The target is the immunity repressor protein from Anaeromyxobacter, possibly a single domain of it.

Target sequence: MATKTKTQRDPRREELRRLGERVREHRRGRGMTQEALAEALDLSVAYVSLIERGGRNPPYTTVVAIARALGIPATRIVAED

Starting nanobody (VHH), numbered sequentially along the chain: QVQLVETGGGLVQAGGSLRLSCVASGGTLRIVIMGWFRQAPGKERDFVAGIIIRSGSTYYQDSVKGRFTISRDNAKNTVYLQMNSLKPEDTAVYYCKAALRVSGYGVEVEDVWGRGTLVTVSS

The predicted pose of the binder on its target:
Amino acid sequence: MATKTKTQRDPRREELRRLGERVREHRRGRGMTQEALAEALDLSVAYVSLIERGGRNPPYTTVVAIARALGIPATRIVAED
Amino acid sequence: QVQLVETGGGLVQAGGSLRLSCVASGGTLRIVIMGWFRQAPGKERDFVAGIIIRSGSTYYQDSVKGRFTISRDNAKNTVYLQMNSLKPEDTAVYYCKAALRVSGYGVEVEDVWGRGTLVTVSS
Repeated sequence: MATKTKTQRDPRREELRRLGERVREHRRGRGMTQEALAEALDLSVAYVSLIERGGRNPPYTTVVAIARALGIPATRIVAED
Repeated sequence: QVQLVETGGGLVQAGGSLRLSCVASGGTLRIVIMGWFRQAPGKERDFVAGIIIRSGSTYYQDSVKGRFTISRDNAKNTVYLQMNSLKPEDTAVYYCKAALRVSGYGVEVEDVWGRGTLVTVSS
């Protein structure tokens, strides 16, 4: 039996990691907890945590909602530094 | 729909205090976060303080921590920003902002902004 796995260097995984880092950085810069952000968006804390660690590819509408809850343009989350 | 009106801005000497008010009207039950942002001349709008409406949890930008206090009066649909120990660097237009939950499928949030109130801190 031959199986193939994705490489550890999947570019989409790196993009999601960077997106998650930007969410975390902006959230922490406001002194906001993951619990508070999750409450505002009616999301689970686990889901917010997964996004921040790059473990989820959130839909665009979720990215916009996060940006609005943080009070920033979505470009601050999706764009590279 | 939801409207936000800020009051309380003005001119104050360094070391002084001001209290800003933001009165929300319209479908205020949808509001999940209220907060204050400020924009100094030539600068981007910057976060100041926020409050989660359901829990009452507050959070602040580091530069205002200990000097500014955000609070809420549920009966009046009003959020306050008490600003103490004001510095010339605090000079800005202060905006009230509300994040509203939007009915529908998935997670959606709408922003509502006030028109702003000018705070000028002279040295």

All structures and outcomes below are predictions from a structural model, plausible but not verified by measurement.

## Trial 1: positions 99 and 111

Ala99Gln with Asp111Glu, both in CDR3, is predicted to be tolerated without gain, so the starting nanobody remains the working design. Ala99 only grazes target Arg68, whereas Gln99 hydrogen-bonds to the backbone of target Ala69. Position 111 trades packing against target Arg68 for a salt bridge with target Arg30.

The binder also shifts: its Ser55 switches from target Glu39 to Glu35, its Ile52 and Tyr59 gain packing, and its Ile33 and Phe37 lose some. These gains and losses appear to cancel.

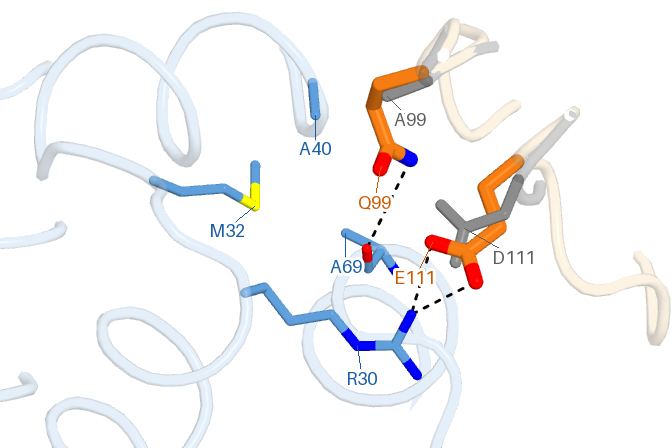
Ala99Gln and Asp111Glu, with the old binder laid onto the new pose, showing old side chains in gray, new ones in orange and target Arg30, Met32, Ala40 and Ala69 in blue. Each close-up shows one of several predicted models, with close polar atoms joined by dashes; a bond that most other predictions lack is treated as absent in the text.

## Trial 2: positions 101 and 110

The CDR3 pair Arg101Gly and Glu110Asp is disfavored by the calculation. In the working design, Arg101 hydrogen-bonds to the backbone of target Ala40, while Glu110 only brushes target Arg68. The variant cannot be placed reliably. Glycine may cost that bond and loosen the loop, but its effect is not isolated.

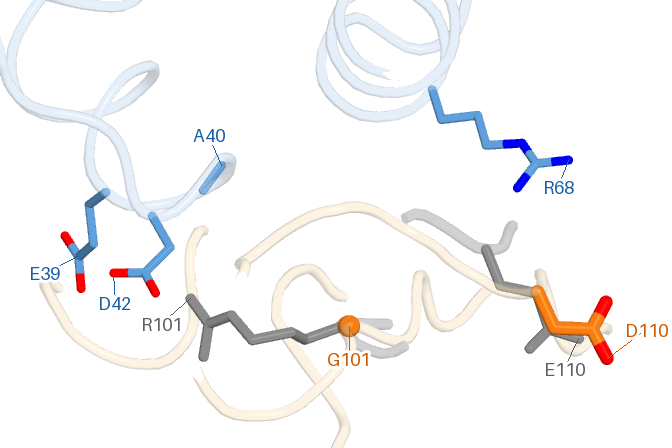
Arg101Gly and Glu110Asp beside target Glu39, Ala40, Asp42 and Arg68.

## Trial 3: positions 55 and 59

With Ser55Arg and Tyr59Arg in CDR2, the nanobody is expected to be a much weaker binder. Ser55 normally hydrogen-bonds to target Glu39, and Tyr59 lies against target Arg30, Gly31 and Met32. No dependable complex emerges. Arginine may be too long at 55, and at 59 it would replace an aromatic ring with a positive charge near target Arg30.

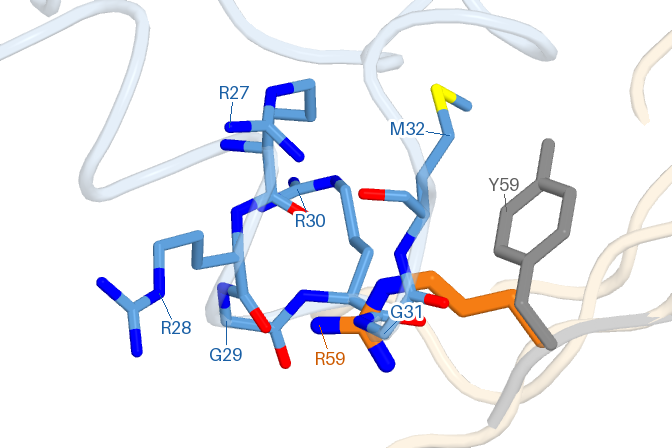
Tyr59Arg laid onto the earlier pose, near target Arg30, Gly31 and Met32.

## Trial 4: positions 55 and 110

The predicted effect of Ser55Phe with Glu110Asp is strongly negative. Phenylalanine cannot reproduce the serine hydroxyl's bond to target Glu39, and the variant's position on the target is uncertain. Because binder Glu110 hardly reaches target Arg68, the bulky ring is the likelier cause, although Glu110Asp also belongs to the disfavored pair in trial 2.

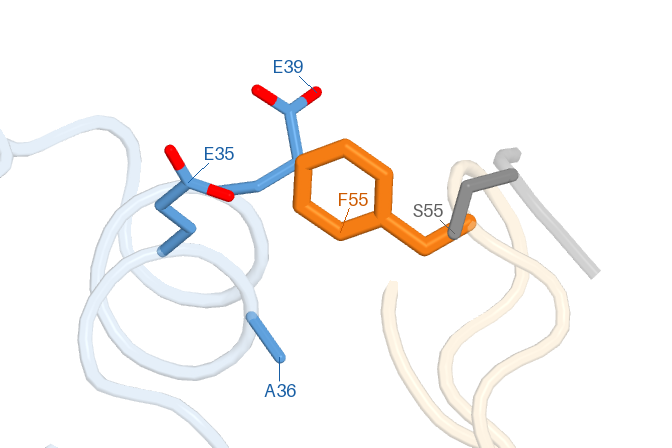
Ser55Phe with target Glu35, Ala36 and Glu39.

## Trial 5: positions 101 and 107

Arg101Tyr together with Val107Asp is predicted to be highly damaging. These CDR3 mutations remove the arginine that bonds to the backbone of target Ala40 and the valine that rests on target Leu43. No trustworthy arrangement is found. Burying a carboxylate beside leucine would be costly, which may explain part of the decline.

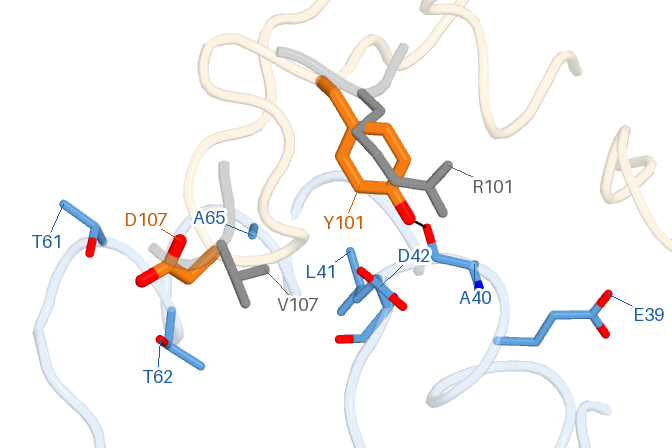
Arg101Tyr and Val107Asp among target Ala40, Leu41, Asp42, Thr62 and Ala65.

## Trial 6: positions 59 and 111

The calculation strongly disfavors Tyr59Arg with Asp111Pro. The binder gives up both the ring covering target Arg30, Gly31 and Met32 and the aspartate lying against target Arg68, and its new contacts cannot be assigned. Proline may distort CDR3. A second large drop involving Tyr59Arg also casts suspicion on that mutation, though it is not tested alone.

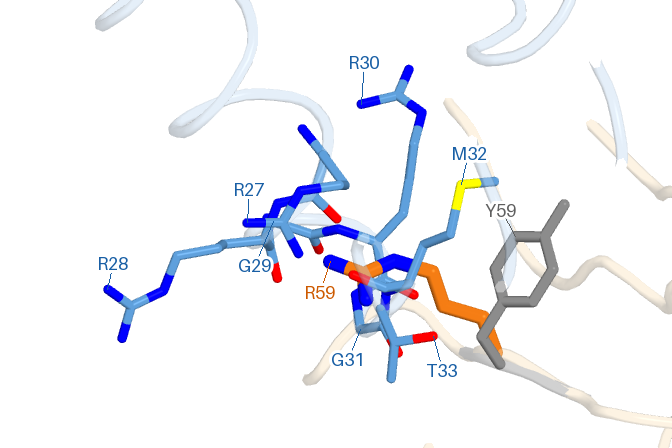
Tyr59Arg superimposed on the earlier pose, alongside the target stretch from Arg27 to Thr33.

## Trial 7: positions 109 and 110

Val109Gly and Glu110Trp are expected to give a weaker binder. Val109 in CDR3 sits against target Ala65 and Arg68, and its backbone hydrogen-bonds to that arginine, which binder Glu110 only skims. The variant has no well-defined placement. Glycine would remove the packing and might make the backbone bond harder to hold, with no evident compensation from the tryptophan.

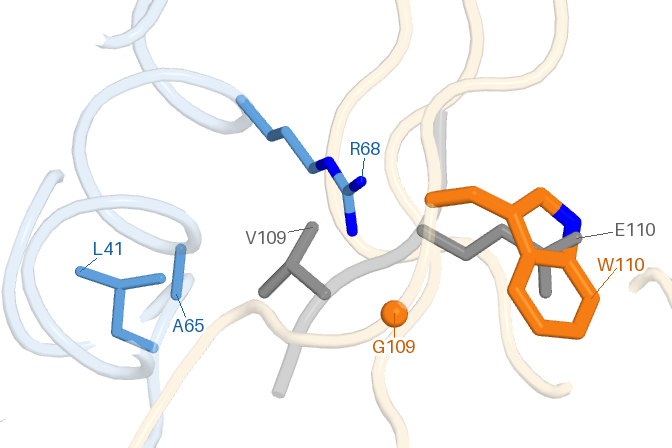
Val109Gly and Glu110Trp laid onto the earlier pose, with target Leu41, Ala65 and Arg68.

## Trial 8: positions 32 and 52

Combining Val32Trp in CDR1 with Ile52Arg in CDR2 has a large negative predicted effect. Both original residues meet the same target helix, Val32 at target Ala40 and Ile52 at target Ala36 and Glu39. The variant's binding mode is unresolved. Alanines let a helix sit close to its partner, so there may be little room here for much larger side chains.

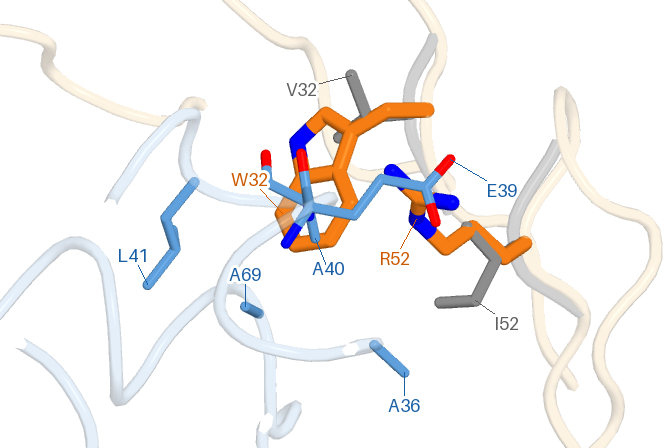
Val32Trp and Ile52Arg overlaid on the earlier pose, near target Ala36, Glu39 and Ala40.

## Trial 9: positions 54 and 59

Arg54Tyr with Tyr59Phe, both in CDR2, is predicted to be neutral, and the working design is unchanged. Either residue at 54 makes only glancing contact with target Glu39. Phe59 keeps the packing against target Arg30 and Met32 but not Gly31, which suggests that the ring matters more than its hydroxyl.

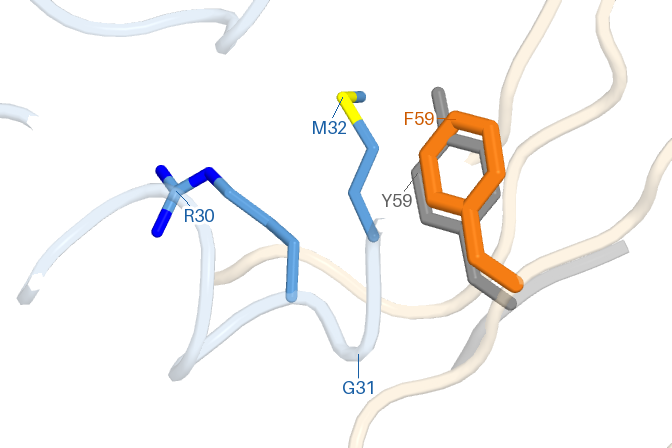
Tyr59Phe with target Arg30, Gly31 and Met32.

## Trial 10: positions 52 and 55

Ile52Tyr plus Ser55Gly is strongly disfavored by the calculation. Both original residues engage target Glu39, Ser55 through a hydrogen bond and Ile52 through packing that extends to target Ala36. The model cannot settle on a complex. Glycine removes the hydroxyl and tyrosine may crowd the helix, so either could unseat CDR2.

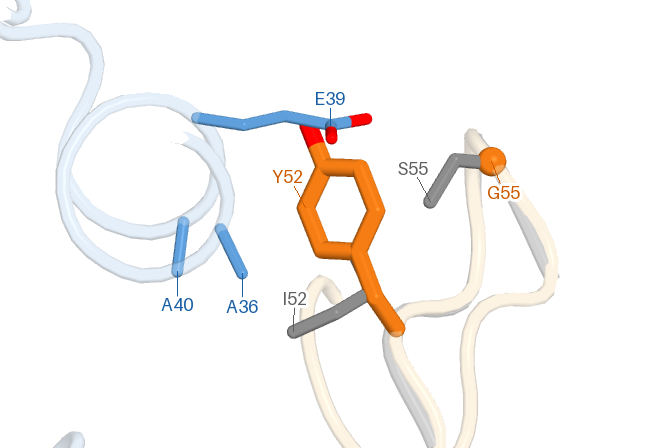
Ile52Tyr and Ser55Gly laid onto the earlier pose, beside target Ala36, Glu39 and Ala40.

## Trial 11: positions 33 and 101

A much weaker binder is expected from Ile33Ser with Arg101Asp. Ile33 in CDR1 spans target Ala40 and Ala69, a nonpolar patch that serine would cover poorly. Aspartate at 101 cannot donate arginine's bond to the target Ala40 backbone, and it would bring negative charge near target Glu39 and Asp42. Both explanations are tentative, since the variant lacks a reliable pose.

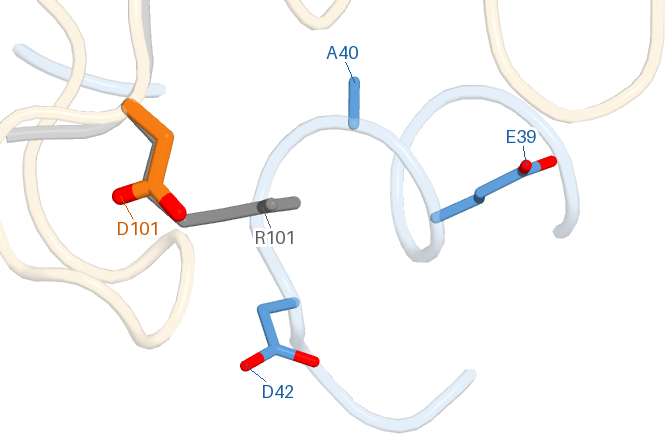
Arg101Asp superimposed on the earlier pose, with target Glu39, Ala40 and Asp42.

## Trial 12: positions 99 and 104

Ala99Leu with Gly104Ser is predicted to be advantageous, and both CDR3 mutations enter the working design. Where alanine scarcely reaches target Arg68, Leu99 packs against target Arg68 and Ala69. Binder Val107 also gains contact with target Ala65.

Position 104 has no lasting target contact before or after, so leucine filling spare space is the simplest explanation. An effect of serine on the loop's shape remains possible.

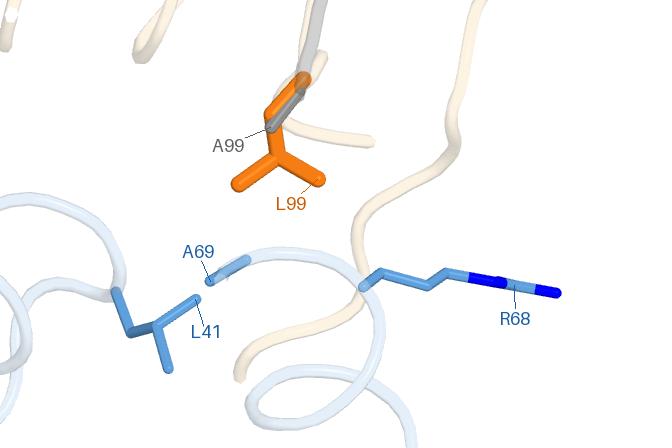
Ala99Leu with target Leu41, Arg68 and Ala69.

## Trial 13: positions 97 and 107

The predicted effect of Lys97Ser with Val107Leu is negative. Leu107 keeps valine's contacts with target Leu43, Thr62 and Ala65 and adds target Leu41. However, Ser97 loses lysine's hydrogen bond to the backbone of target Arg68, and binder Asp111 stops packing against that arginine. The losses around target Arg68 seem to outweigh any benefit from the larger nonpolar side chain.

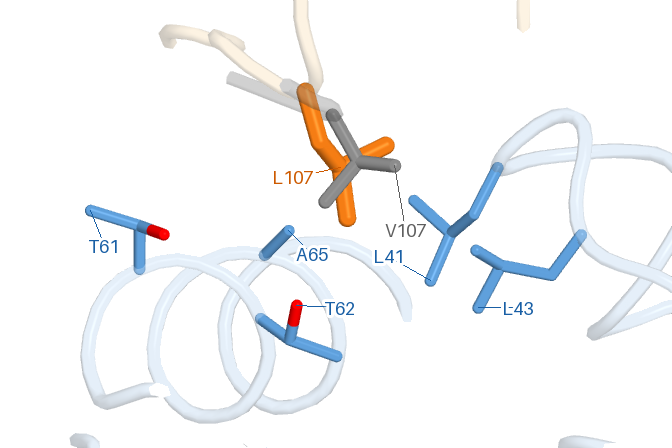
Val107Leu among target Leu41, Leu43, Thr61, Thr62 and Ala65.

## Trial 14: positions 54 and 101

Arg54Gly and Arg101Lys are favored by the calculation, and both are carried into the working design. Position 54 remains at the fringe of target Glu39. By this stage Arg101 no longer shows its original hydrogen bond and only grazes target Leu41 and Asp42; Lys101 touches these and target Ala40 just as lightly. The contacts at these positions do not explain the gain, and neither mutation can be credited alone.

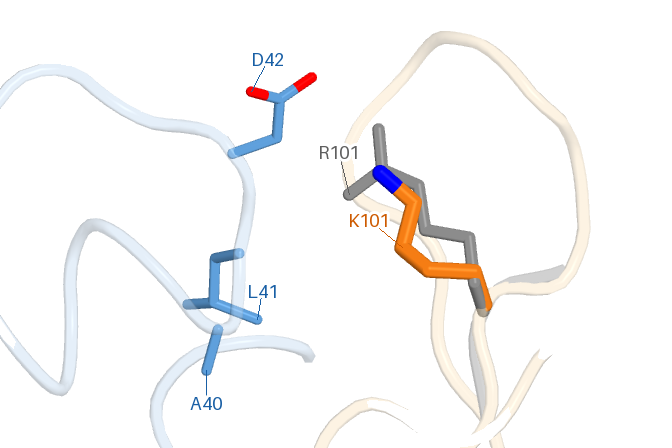
Arg101Lys beside target Ala40, Leu41 and Asp42.

## Trial 15: positions 32 and 59

Val32Ile with Tyr59Trp is predicted to be damaging. Ile32 packs against target Ala40, which valine now only brushes, and Trp59 covers target Arg30, Gly31 and Met32 as tyrosine does. Elsewhere, binder Ser55 loses a backbone hydrogen bond to target Glu39 that the working design has acquired. The larger side chains may nudge CDR2 out of position.

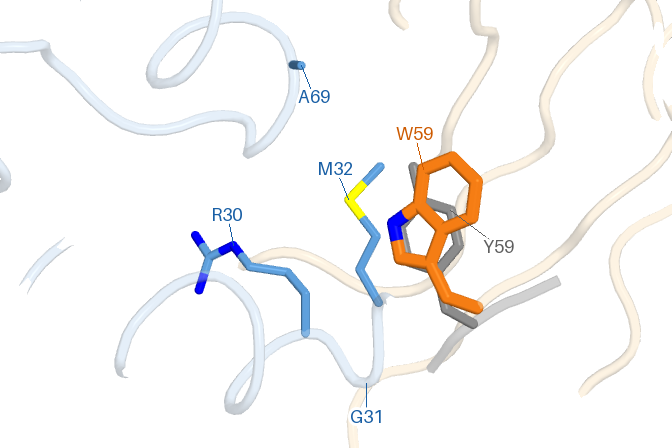
Tyr59Trp with target Arg30, Gly31, Met32 and Ala69.

## Trial 16: positions 55 and 59

Pairing Ser55Asn with Tyr59Trp is expected to give a far weaker binder. Trp59 again retains tyrosine's contacts. Ser55 bonds to target Glu39 through both backbone and side chain, whereas Asn55 hardly meets it, and binder Ile52 also loses its packing there. The drop is larger than in trial 15, which shares Tyr59Trp, suggesting that asparagine fits poorly despite being polar.

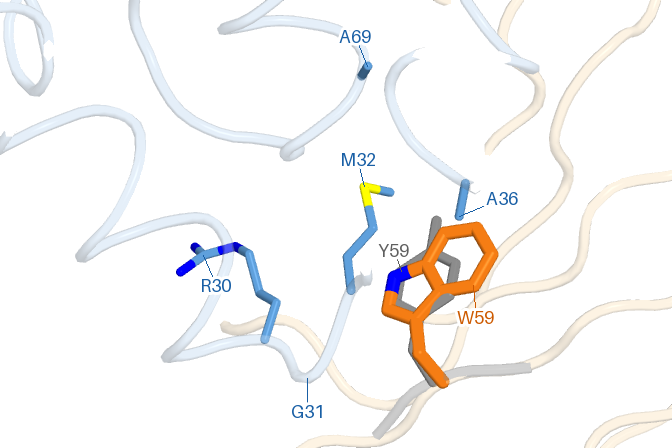
Tyr59Trp near target Arg30, Gly31, Met32, Ala36 and Ala69.

## Trial 17: positions 32 and 107

The calculation heavily disfavors Val32Phe with Val107Met. In the working design, Val32 lightly touches target Ala40, and Val107 nestles against target Leu43, Thr62 and Ala65. The variant cannot be positioned with confidence. As in trial 8, an aromatic residue at 32 may be too bulky, although the longer methionine could also contribute.

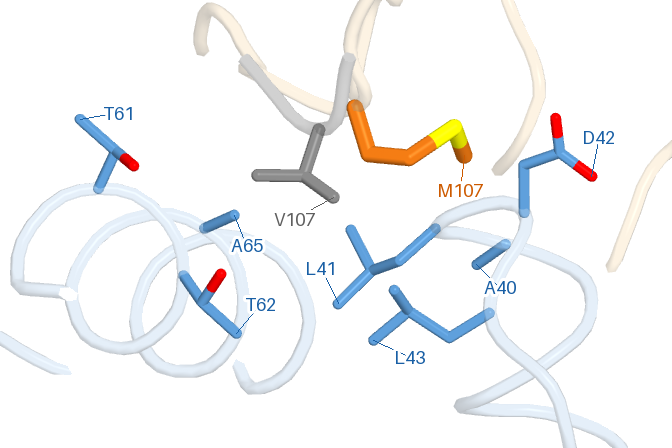
Val107Met laid onto the earlier pose, with target Leu41, Leu43, Thr62 and Ala65.

## Trial 18: positions 55 and 101

Ser55Asn with Lys101Trp is predicted to be severely damaging. Trp101 packs against target Leu41 and Asp42, which lysine only skims, but binder Val107 loses target Thr62. Asn55 again gives up the hydrogen bonds to target Glu39. That loss, shared with trial 16, points to position 55 without clearing the tryptophan.

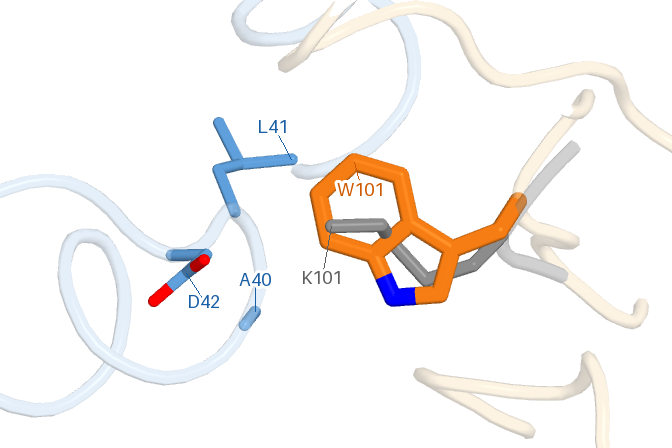
Lys101Trp beside target Ala40, Leu41 and Asp42.

## The final design

The best design overall is the working design from trial 14, carrying Arg54Gly, Ala99Leu, Arg101Lys and Gly104Ser. It is expected to be a much stronger binder than the starting nanobody, and its interface is predicted with moderate confidence.

Final sequence: QVQLVETGGGLVQAGGSLRLSCVASGGTLRIVIMGWFRQAPGKERDFVAGIIIGSGSTYYQDSVKGRFTISRDNAKNTVYLQMNSLKPEDTAVYYCKALLKVSSYGVEVEDVWGRGTLVTVSS

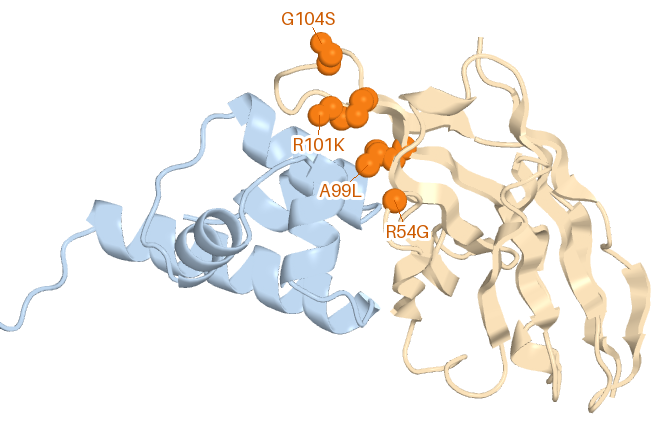
The whole final complex, with the target in pale blue, the binder in pale orange and side chains that differ from the start as orange spheres.

## What this target wants from a binder

Because the mutations come in pairs, preferences at single positions are inferences. In CDR2, the predictions favor serine at 55 to hydrogen-bond with target Glu39, isoleucine at 52 against the same helix, and tyrosine or phenylalanine at 59 over target Arg30 and Met32.

Across the target's nonpolar surface, they favor medium-sized aliphatic side chains: Ile33 on target Ala40 and Ala69, Leu99 on target Arg68 and Ala69, and Val107 and Val109 around target Ala65. Target Arg68 is also held by hydrogen bonds from binder Lys97 and the Val109 backbone, and by packing from binder Asp111. The framework adds contacts that no trial varies: Phe47 and Tyr60 with target Arg30, Phe37 with target Gly71, and a salt bridge from Glu44 to target Arg76.

The predictions argue against replacing binder Ser55, placing bulky residues at 32 or 52, introducing charge at 59 or 107, and shrinking 33, 97 or 109. At 101, they favor keeping a basic side chain. Extra packing is not favored when it comes with the loss of hydrogen bonds to target Glu39 or Arg68.